The target is a secondary thiamine-phosphate synthase enzyme from Cyanobacteriota.

Target sequence: MIRHELDVPTRGKGFTRLDPMINRWLTGTGIGEGALHLTCLHTSASLTINENADPRVLEDLANWMDRVVPRDHPYRHRDEGPDDMPAHIRTALTAQTMTLSLARGQLWLGTWQALYLWEHRDAPHQRRIACQLIGEQDSAAQQATQLNEDILKRHDPEAWARDGGVETEVDLMVDRLHDITSD

Starting minibinder: GLSKKEALYYFKKIVKFFKEKGFSLSNEDDIRVLRYFVRQLAYDNGSEEIADLWLKWVDELAKSR

Computed backbone of the complex, before any changes:
Amino acid sequence: MIRHELDVPTRGKGFTRLDPMINRWLTGTGIGEGALHLTCLHTSASLTINENADPRVLEDLANWMDRVVPRDHPYRHRDEGPDDMPAHIRTALTAQTMTLSLARGQLWLGTWQALYLWEHRDAPHQRRIACQLIGEQDSAAQQATQLNEDILKRHDPEAWARDGGVETEVDLMVDRLHDITSD
Amino acid sequence: GLSKKEALYYFKKIVKFFKEKGFSLSNEDDIRVLRYFVRQLAYDNGSEEIADLWLKWVDELAKSR
């Protein structure tokens, strides 16, 4: 079990992607296969997995929530500003916890999926998310860490800047890869 | 950040180093090591975007076998 806490700045109501910062953290864990449990530690922000391609999907979702949980309703709890009770309701209607699978040391998400923090307050906030990671250490990650140490400790400036005049089998394979991956 | 050409240049050097250390591009377990290796190097050098690019290239390299 590995425990971690994300500290996520928000710029007011809206969505902040979490999967990039989580995948960065995961690189240091050495876990290849497993599960990550997330808890949003607030009553006015929540979690969602949704589309990462068309920004209109998130816009429509936000506009729908604004209609369903309006600010101008006469809520009895109003001492904390007009957006506070709406934020509590929106959080109650959405996910406060989430479990995601890991595969090959990264979050196992579909091509069009991203993980978001959904901020429900108008002002910017600093949001905390608890992370509990369960999985198996991957010996490949340990070997990669050793390779990383070895390449960085090499005092041969050509390790990073080498421009060999003689093409190798590796260069030919990588060049063919470049052709395949271009546009 | 790095241009696509610079990213490819460093990727080639990383793969060369990987093979110099005795790893094989034809071995599935070694490809898994390469995935971790390029991702760690990219993040250590400050780019999530480069990490995604190098991981995509490893996957294509593994398929072209």

All structures and outcomes here are computed rather than measured, and real binding may differ.

Q: Changing the binder's leucine 25 and tyrosine 36 to isoleucine, does the variant gain or lose predicted affinity?

A: It loses predicted affinity, so the starting design remains the reference. On helix 2, Tyr36 packs against target Gly105, Asp138, Ala140 and Ala141 and hydrogen-bonds to Asp138. Isoleucine, lacking a hydroxyl, reaches only alanines. That probably matters more than loop position 25, which makes no stable contact either way.

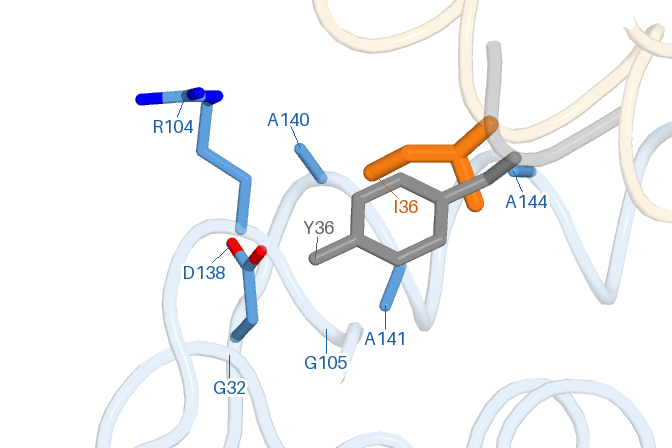
Tyrosine 36 to isoleucine near target Gly105, Asp138 and Ala140, with the old side chain gray, the new orange and target residues blue. The close-ups each come from a single predicted structure, whose polar contacts are dashed; the text follows the consensus of the predictions, so the two can differ.

Q: Suppose glutamate 20 becomes lysine and glutamate 48 becomes aspartate. Is the binder predicted to be poorer?

A: No, the prediction is a better one, and it becomes the reference. On helix 1, position 20 trades a salt bridge with target Arg154 for packing against Asp163, whose charge may suit lysine. On helix 3, Asp48 keeps the salt bridge to target Arg24 but leaves Pro20. Either substitution could be responsible.

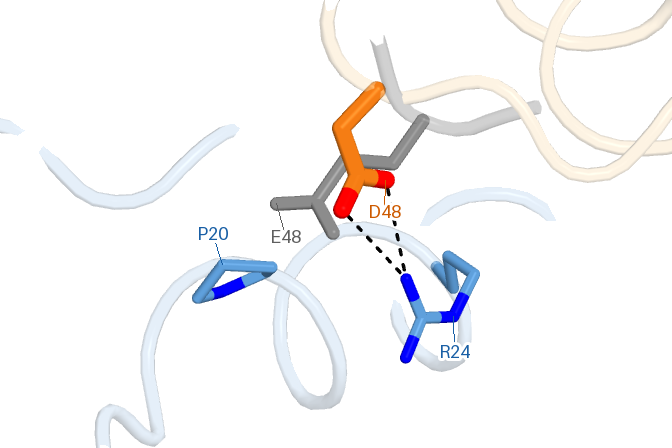
Glutamate 48 to aspartate beside target Pro20 and Arg24.

Q: Do phenylalanine 37 to tyrosine and tyrosine 43 to leucine improve predicted binding?

A: No, it is predicted to bind worse. Phe37, on helix 2, lies against target Ala144, Leu147, Asn148 and Ile151. Tyrosine gives up the latter pair and hydrogen-bonds to the target's Glu149 backbone as the binder shifts. Leu43 loses tyrosine's packing on target Asn23, Arg24 and Thr27. Both losses may contribute.

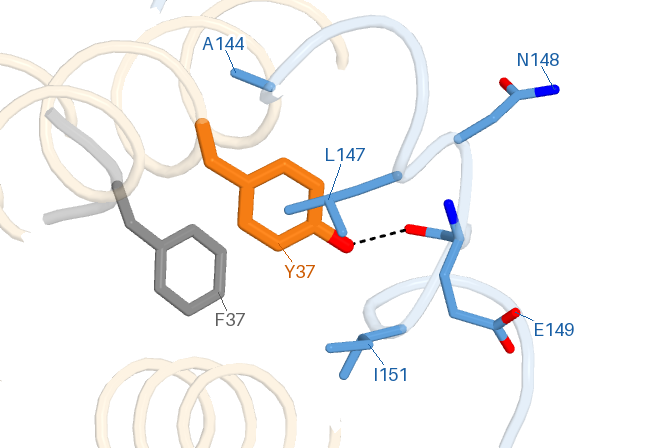
Phenylalanine 37 to tyrosine among target Leu147, Glu149 and Ile151.

Q: May I ask whether lysine 19 to tyrosine with phenylalanine 37 to threonine reduces the modelled hold?

A: Yes, the modelled hold is reduced. On helix 1, Tyr19 exchanges a salt bridge with target Glu167 for packing on Val166, Val170 and Met173. Thr37 keeps target Leu147 and makes a backbone hydrogen bond to Asn148, but loses Ala144 and Ile151. It may be too small for this largely nonpolar patch.

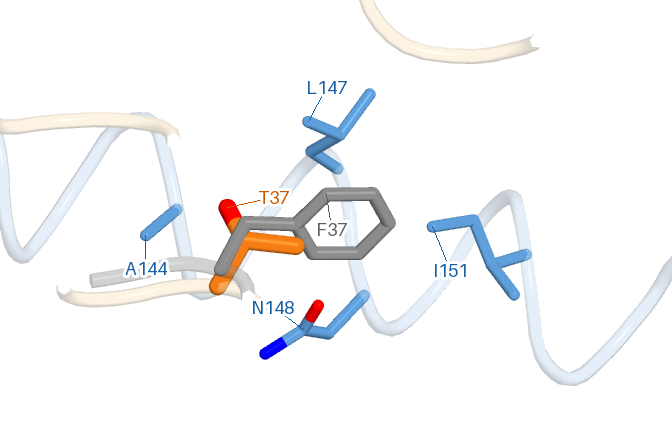
Phenylalanine 37 to threonine near target Ala144, Leu147, Asn148 and Ile151.

Q: Would phenylalanine 17 to histidine and phenylalanine 18 to leucine be expected to disrupt binding?

A: Yes, predicted binding suffers. On helix 1, Phe17 touches target Ile151, Trp160 and Asp163, while the more polar histidine retains only Trp160. Leu18 still meets target Leu147, and binder Lys21 loses its salt bridge to target Asp150. Poorer nonpolar coverage is a plausible cause.

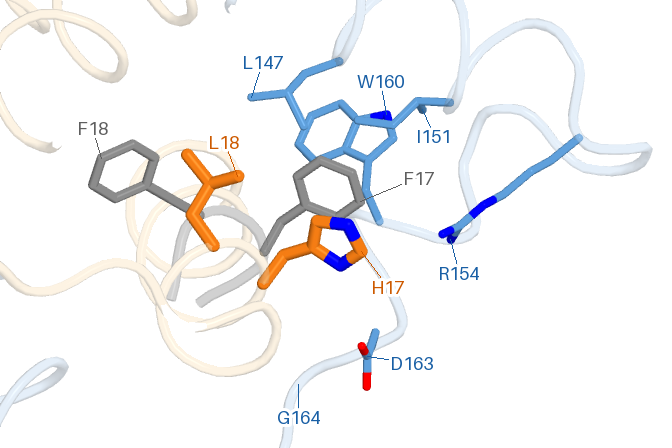
Phenylalanine 17 to histidine and phenylalanine 18 to leucine near target Leu147, Ile151 and Trp160.

Q: With phenylalanine 18 to histidine and phenylalanine 37 to tyrosine, does predicted affinity rise or fall?

A: Predicted affinity falls sharply. His18 still touches target Leu147, and Tyr37 here keeps all of phenylalanine's partners, so these contacts do not explain the drop. Burying polar groups near target Leu147 may be costly. The binder's Lys21 also loses target Asp150, and its Leu41 loses Ile151.

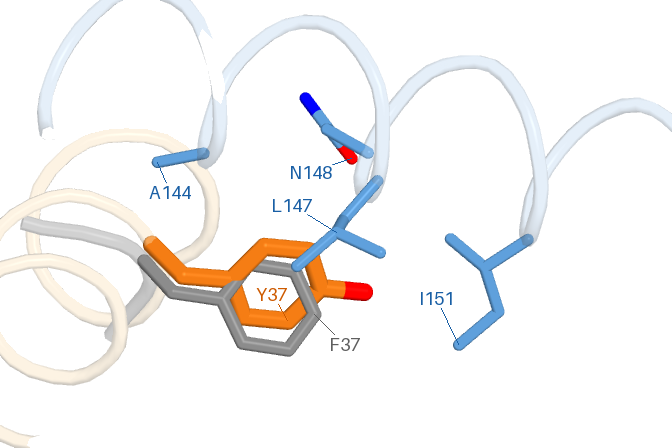
Phenylalanine 37 to tyrosine against target Ala144, Leu147, Asn148 and Ile151.

Q: Suppose tyrosine 10 becomes arginine and glutamate 60 becomes leucine. Does that predict a poorer binder?

A: No, it is modelled as about as good, and the reference stays. Arg10, on helix 1, only grazes target Trp160, where tyrosine packs. Leu60, on helix 3, keeps target Leu177 but loses Thr181. The lost contacts seem dispensable, unless the effects offset.

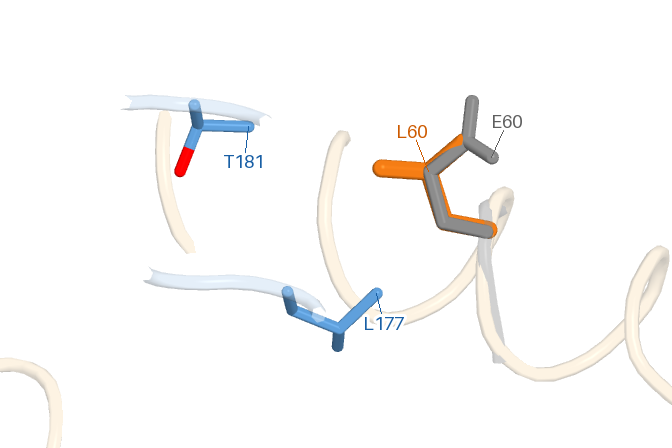
Glutamate 60 to leucine beside target Leu177 and Thr181.

Q: Do tyrosine 36 to aspartate and arginine 39 to lysine raise predicted binding?

A: No, predicted binding is far worse. The variant cannot be placed reliably, so its contacts are unknown. In the reference, Arg39 on helix 2 hydrogen-bonds to target Thr27 and the Gly105 backbone, which lysine may not reproduce. Aspartate 36 removes the ring and would put a negative charge near target Asp138, plausibly causing repulsion.

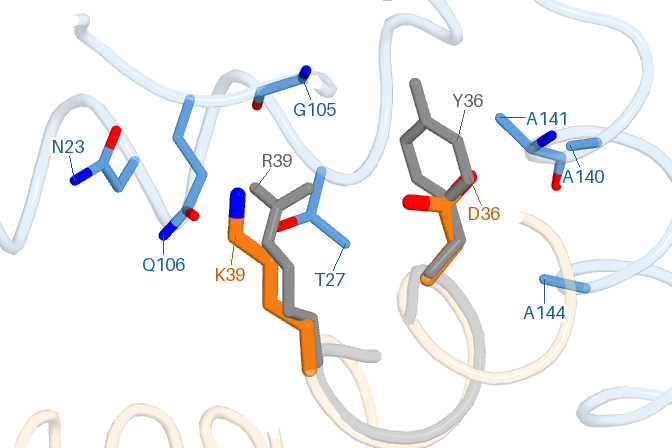
Tyrosine 36 to aspartate and arginine 39 to lysine, laid onto the reference pose near target Thr27, Gly105 and Ala140.

Q: Might glutamine 40 to methionine with leucine 55 to aspartate loosen the predicted hold?

A: No, the predicted hold becomes firmer, making this the reference. On helix 2, Met40 replaces hydrogen bonds to target Thr145 with packing across Thr27, Ala144 and Thr145, whose methyl groups may suit a flexible nonpolar chain. On helix 3, Asp55 hydrogen-bonds to target Gln106, which leucine only brushes. Their shares cannot be separated.

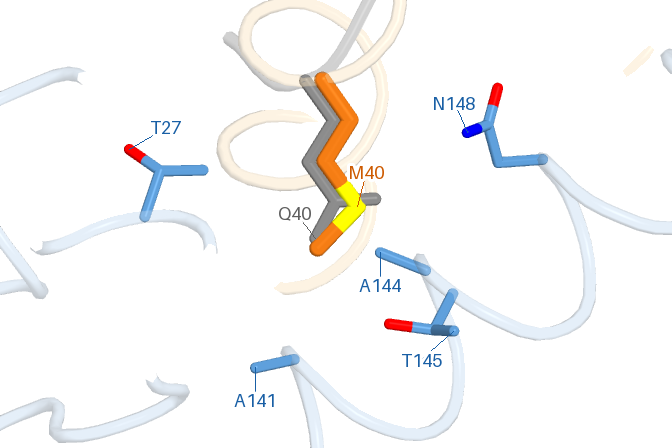
Glutamine 40 to methionine among target Thr27, Ala144 and Thr145.

Q: Would aspartate 44 to asparagine and tryptophan 57 to leucine disturb modelled binding?

A: No, modelled binding looks undisturbed, and the reference stays. On helix 2, Asn44 preserves the hydrogen bond to target Asn148, which apparently needs no charge. On helix 3, Leu57 packs on target Leu177, perhaps compensating for tryptophan's lost packing on His178 and hydrogen bond to Thr181.

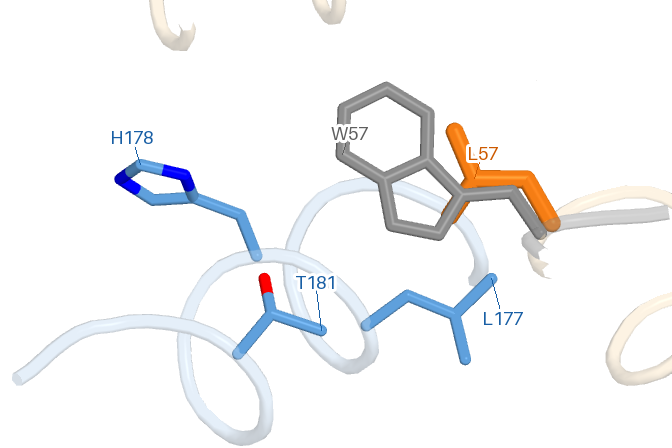
Tryptophan 57 to leucine near target Leu177, His178 and Thr181.

Q: Does a variant with valine 38 to alanine and aspartate 44 to asparagine gain or lose predicted affinity?

A: Neither; predicted affinity is about unchanged, and neither substitution is kept. Position 38, on helix 2, has no lasting target contact before or after. Asn44 again bonds to target Asn148, consistent with a conservative swap.

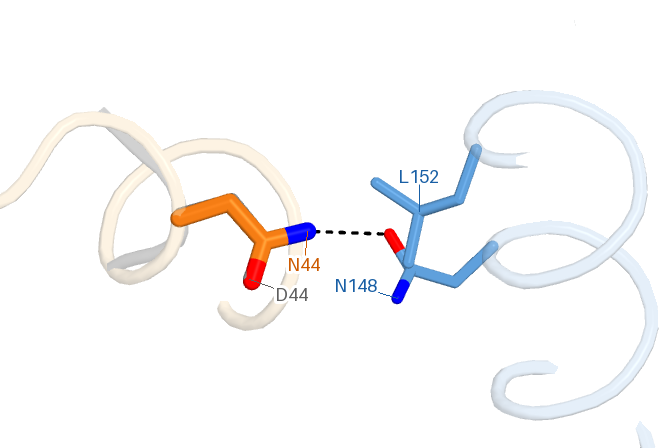
Aspartate 44 to asparagine beside target Asn148 and Leu152.

Q: Suppose lysine 16 becomes valine and aspartate 59 becomes tyrosine. Is a poorer binder expected?

A: No, one about as good is expected, leaving the reference in place. Val16, on helix 1, loses the salt bridge to target Asp171 but keeps Val170 and adds Gly164. Tyr59, on helix 3, loses the bridge to target Arg104 without replacement. These charge pairs may add little, as is common near solvent.

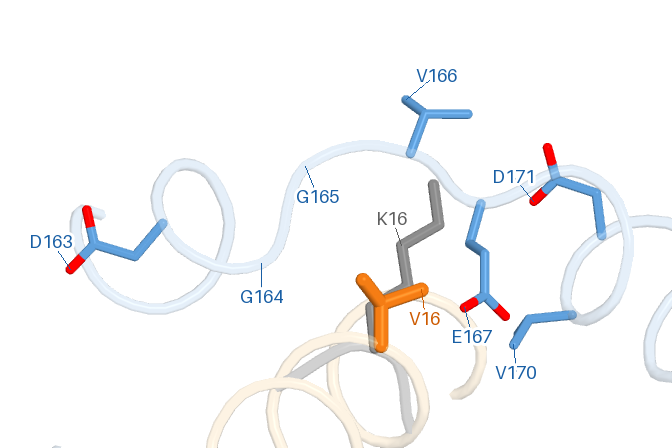
Lysine 16 to valine near target Gly164, Val170 and Asp171.

Q: Do lysine 13 to glutamine and arginine 32 to methionine make predicted binding better?

A: No, predicted binding stays about the same, as does the reference. On helix 1, Gln13 keeps target Ala161 and adds Trp160. On helix 2, Met32 gives up Ala140 and a salt bridge to Asp138 on the target, packing on Arg104 instead. The new packing may balance the losses.

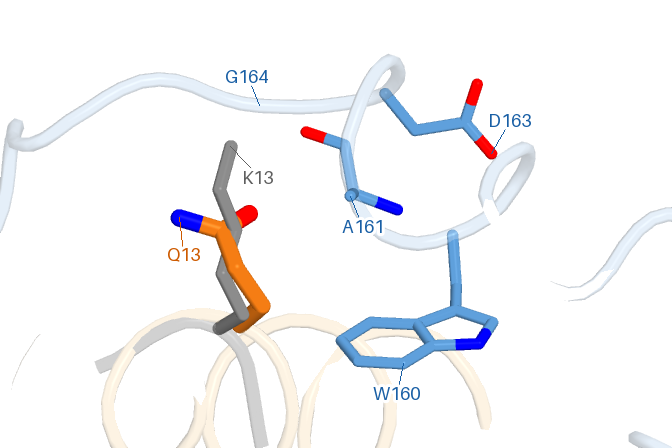
Lysine 13 to glutamine beside target Trp160 and Ala161.

Q: Could lysine 13 to methionine with arginine 32 to tyrosine weaken the computed hold?

A: Yes, the computed hold weakens. Met13 extends from target Ala161 to Pro157 and Glu158. Tyr32 replaces the salt bridge to target Asp138 with a hydrogen bond, keeps Ala140 and adds Arg104. Since the previous variant tolerates losing both charges, the cause may be displaced neighbors: binder Ile14 leaves target Trp160, and binder Arg35 leaves Arg104.

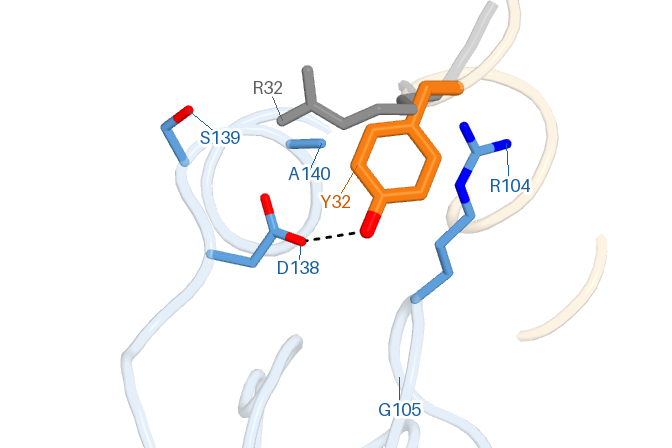
Arginine 32 to tyrosine among target Arg104, Asp138 and Ala140.

Q: Would phenylalanine 23 to tyrosine and leucine 41 to valine disrupt predicted binding?

A: No, they enhance predicted binding, and the variant becomes the reference. In the loop after helix 1, Tyr23 keeps the ring against target Leu147 and adds a hydrogen bond to Gln143. Val41, on helix 2, loses target Ile151 and scarcely reaches Asn148. The hydroxyl is the likelier benefit, though it is not tested alone.

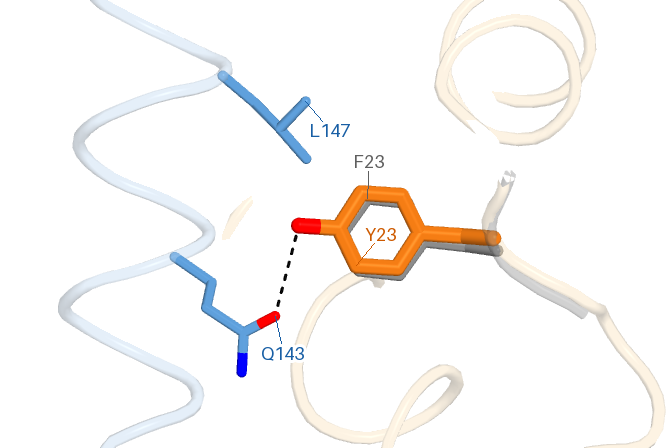
Phenylalanine 23 to tyrosine beside target Gln143 and Leu147.

Q: With leucine 8 to glutamate and aspartate 44 to asparagine, is predicted affinity gained or lost?

A: Predicted affinity is lost. On helix 1, Leu8 packs on target Val174 and His178, whereas glutamate finds no stable partner. The binder shifts, and Asn44 only skims target Asn148. Because Asn44 is tolerated in earlier variants, the charge at position 8 is the stronger suspect.

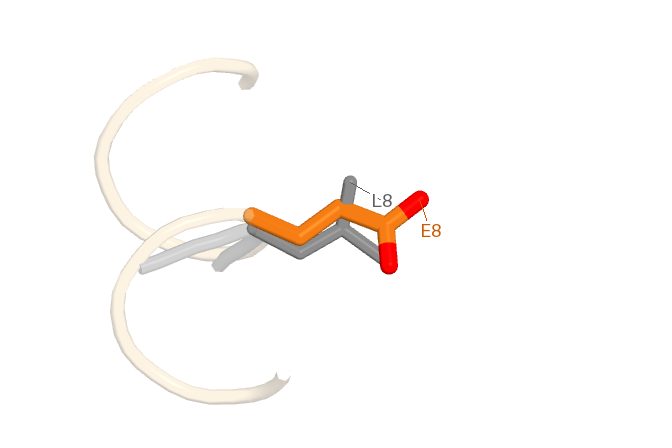
Leucine 8 to glutamate, with the old binder laid onto the new pose and no target residue close enough to draw.

The best design carries glutamate 20 to lysine, phenylalanine 23 to tyrosine, glutamine 40 to methionine, leucine 41 to valine, glutamate 48 to aspartate and leucine 55 to aspartate. It is predicted to bind far better than the start, with a confidently modelled interface.

Final sequence: GLSKKEALYYFKKIVKFFKKKGYSLSNEDDIRVLRYFVRMVAYDNGSDEIADLWDKWVDELAKSR

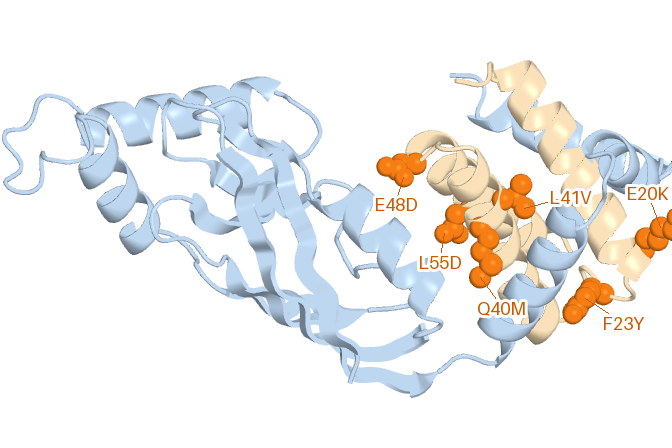
The final complex, with the target pale blue, the binder pale orange and side chains that differ from the start as orange spheres.

Judging from paired substitutions, the predictions favor nonpolar rings at binder positions 17, 18 and 37 over target Leu147 and Ile151, leucine at 8 against Val174, and methionine at 40 across Thr27, Ala144 and Thr145. They favor tyrosine where its hydroxyl has a partner, at binder 36 with target Asp138 and at 23 with Gln143. Binder Tyr43 against target Arg24 and Thr27, and binder Arg39 by Gln106, also seem worth keeping.

Around this core, the favored charges are binder Lys20 near target Asp163, Asp48 by Arg24, and Asp55 by Gln106 and Arg104. Binder positions 10, 16, 38, 44, 57, 59 and 60 appear more forgiving. The predictions discourage polar replacements for the binder's core phenylalanines, acids at 8 or 36, and smaller side chains in place of Tyr36 or Tyr43.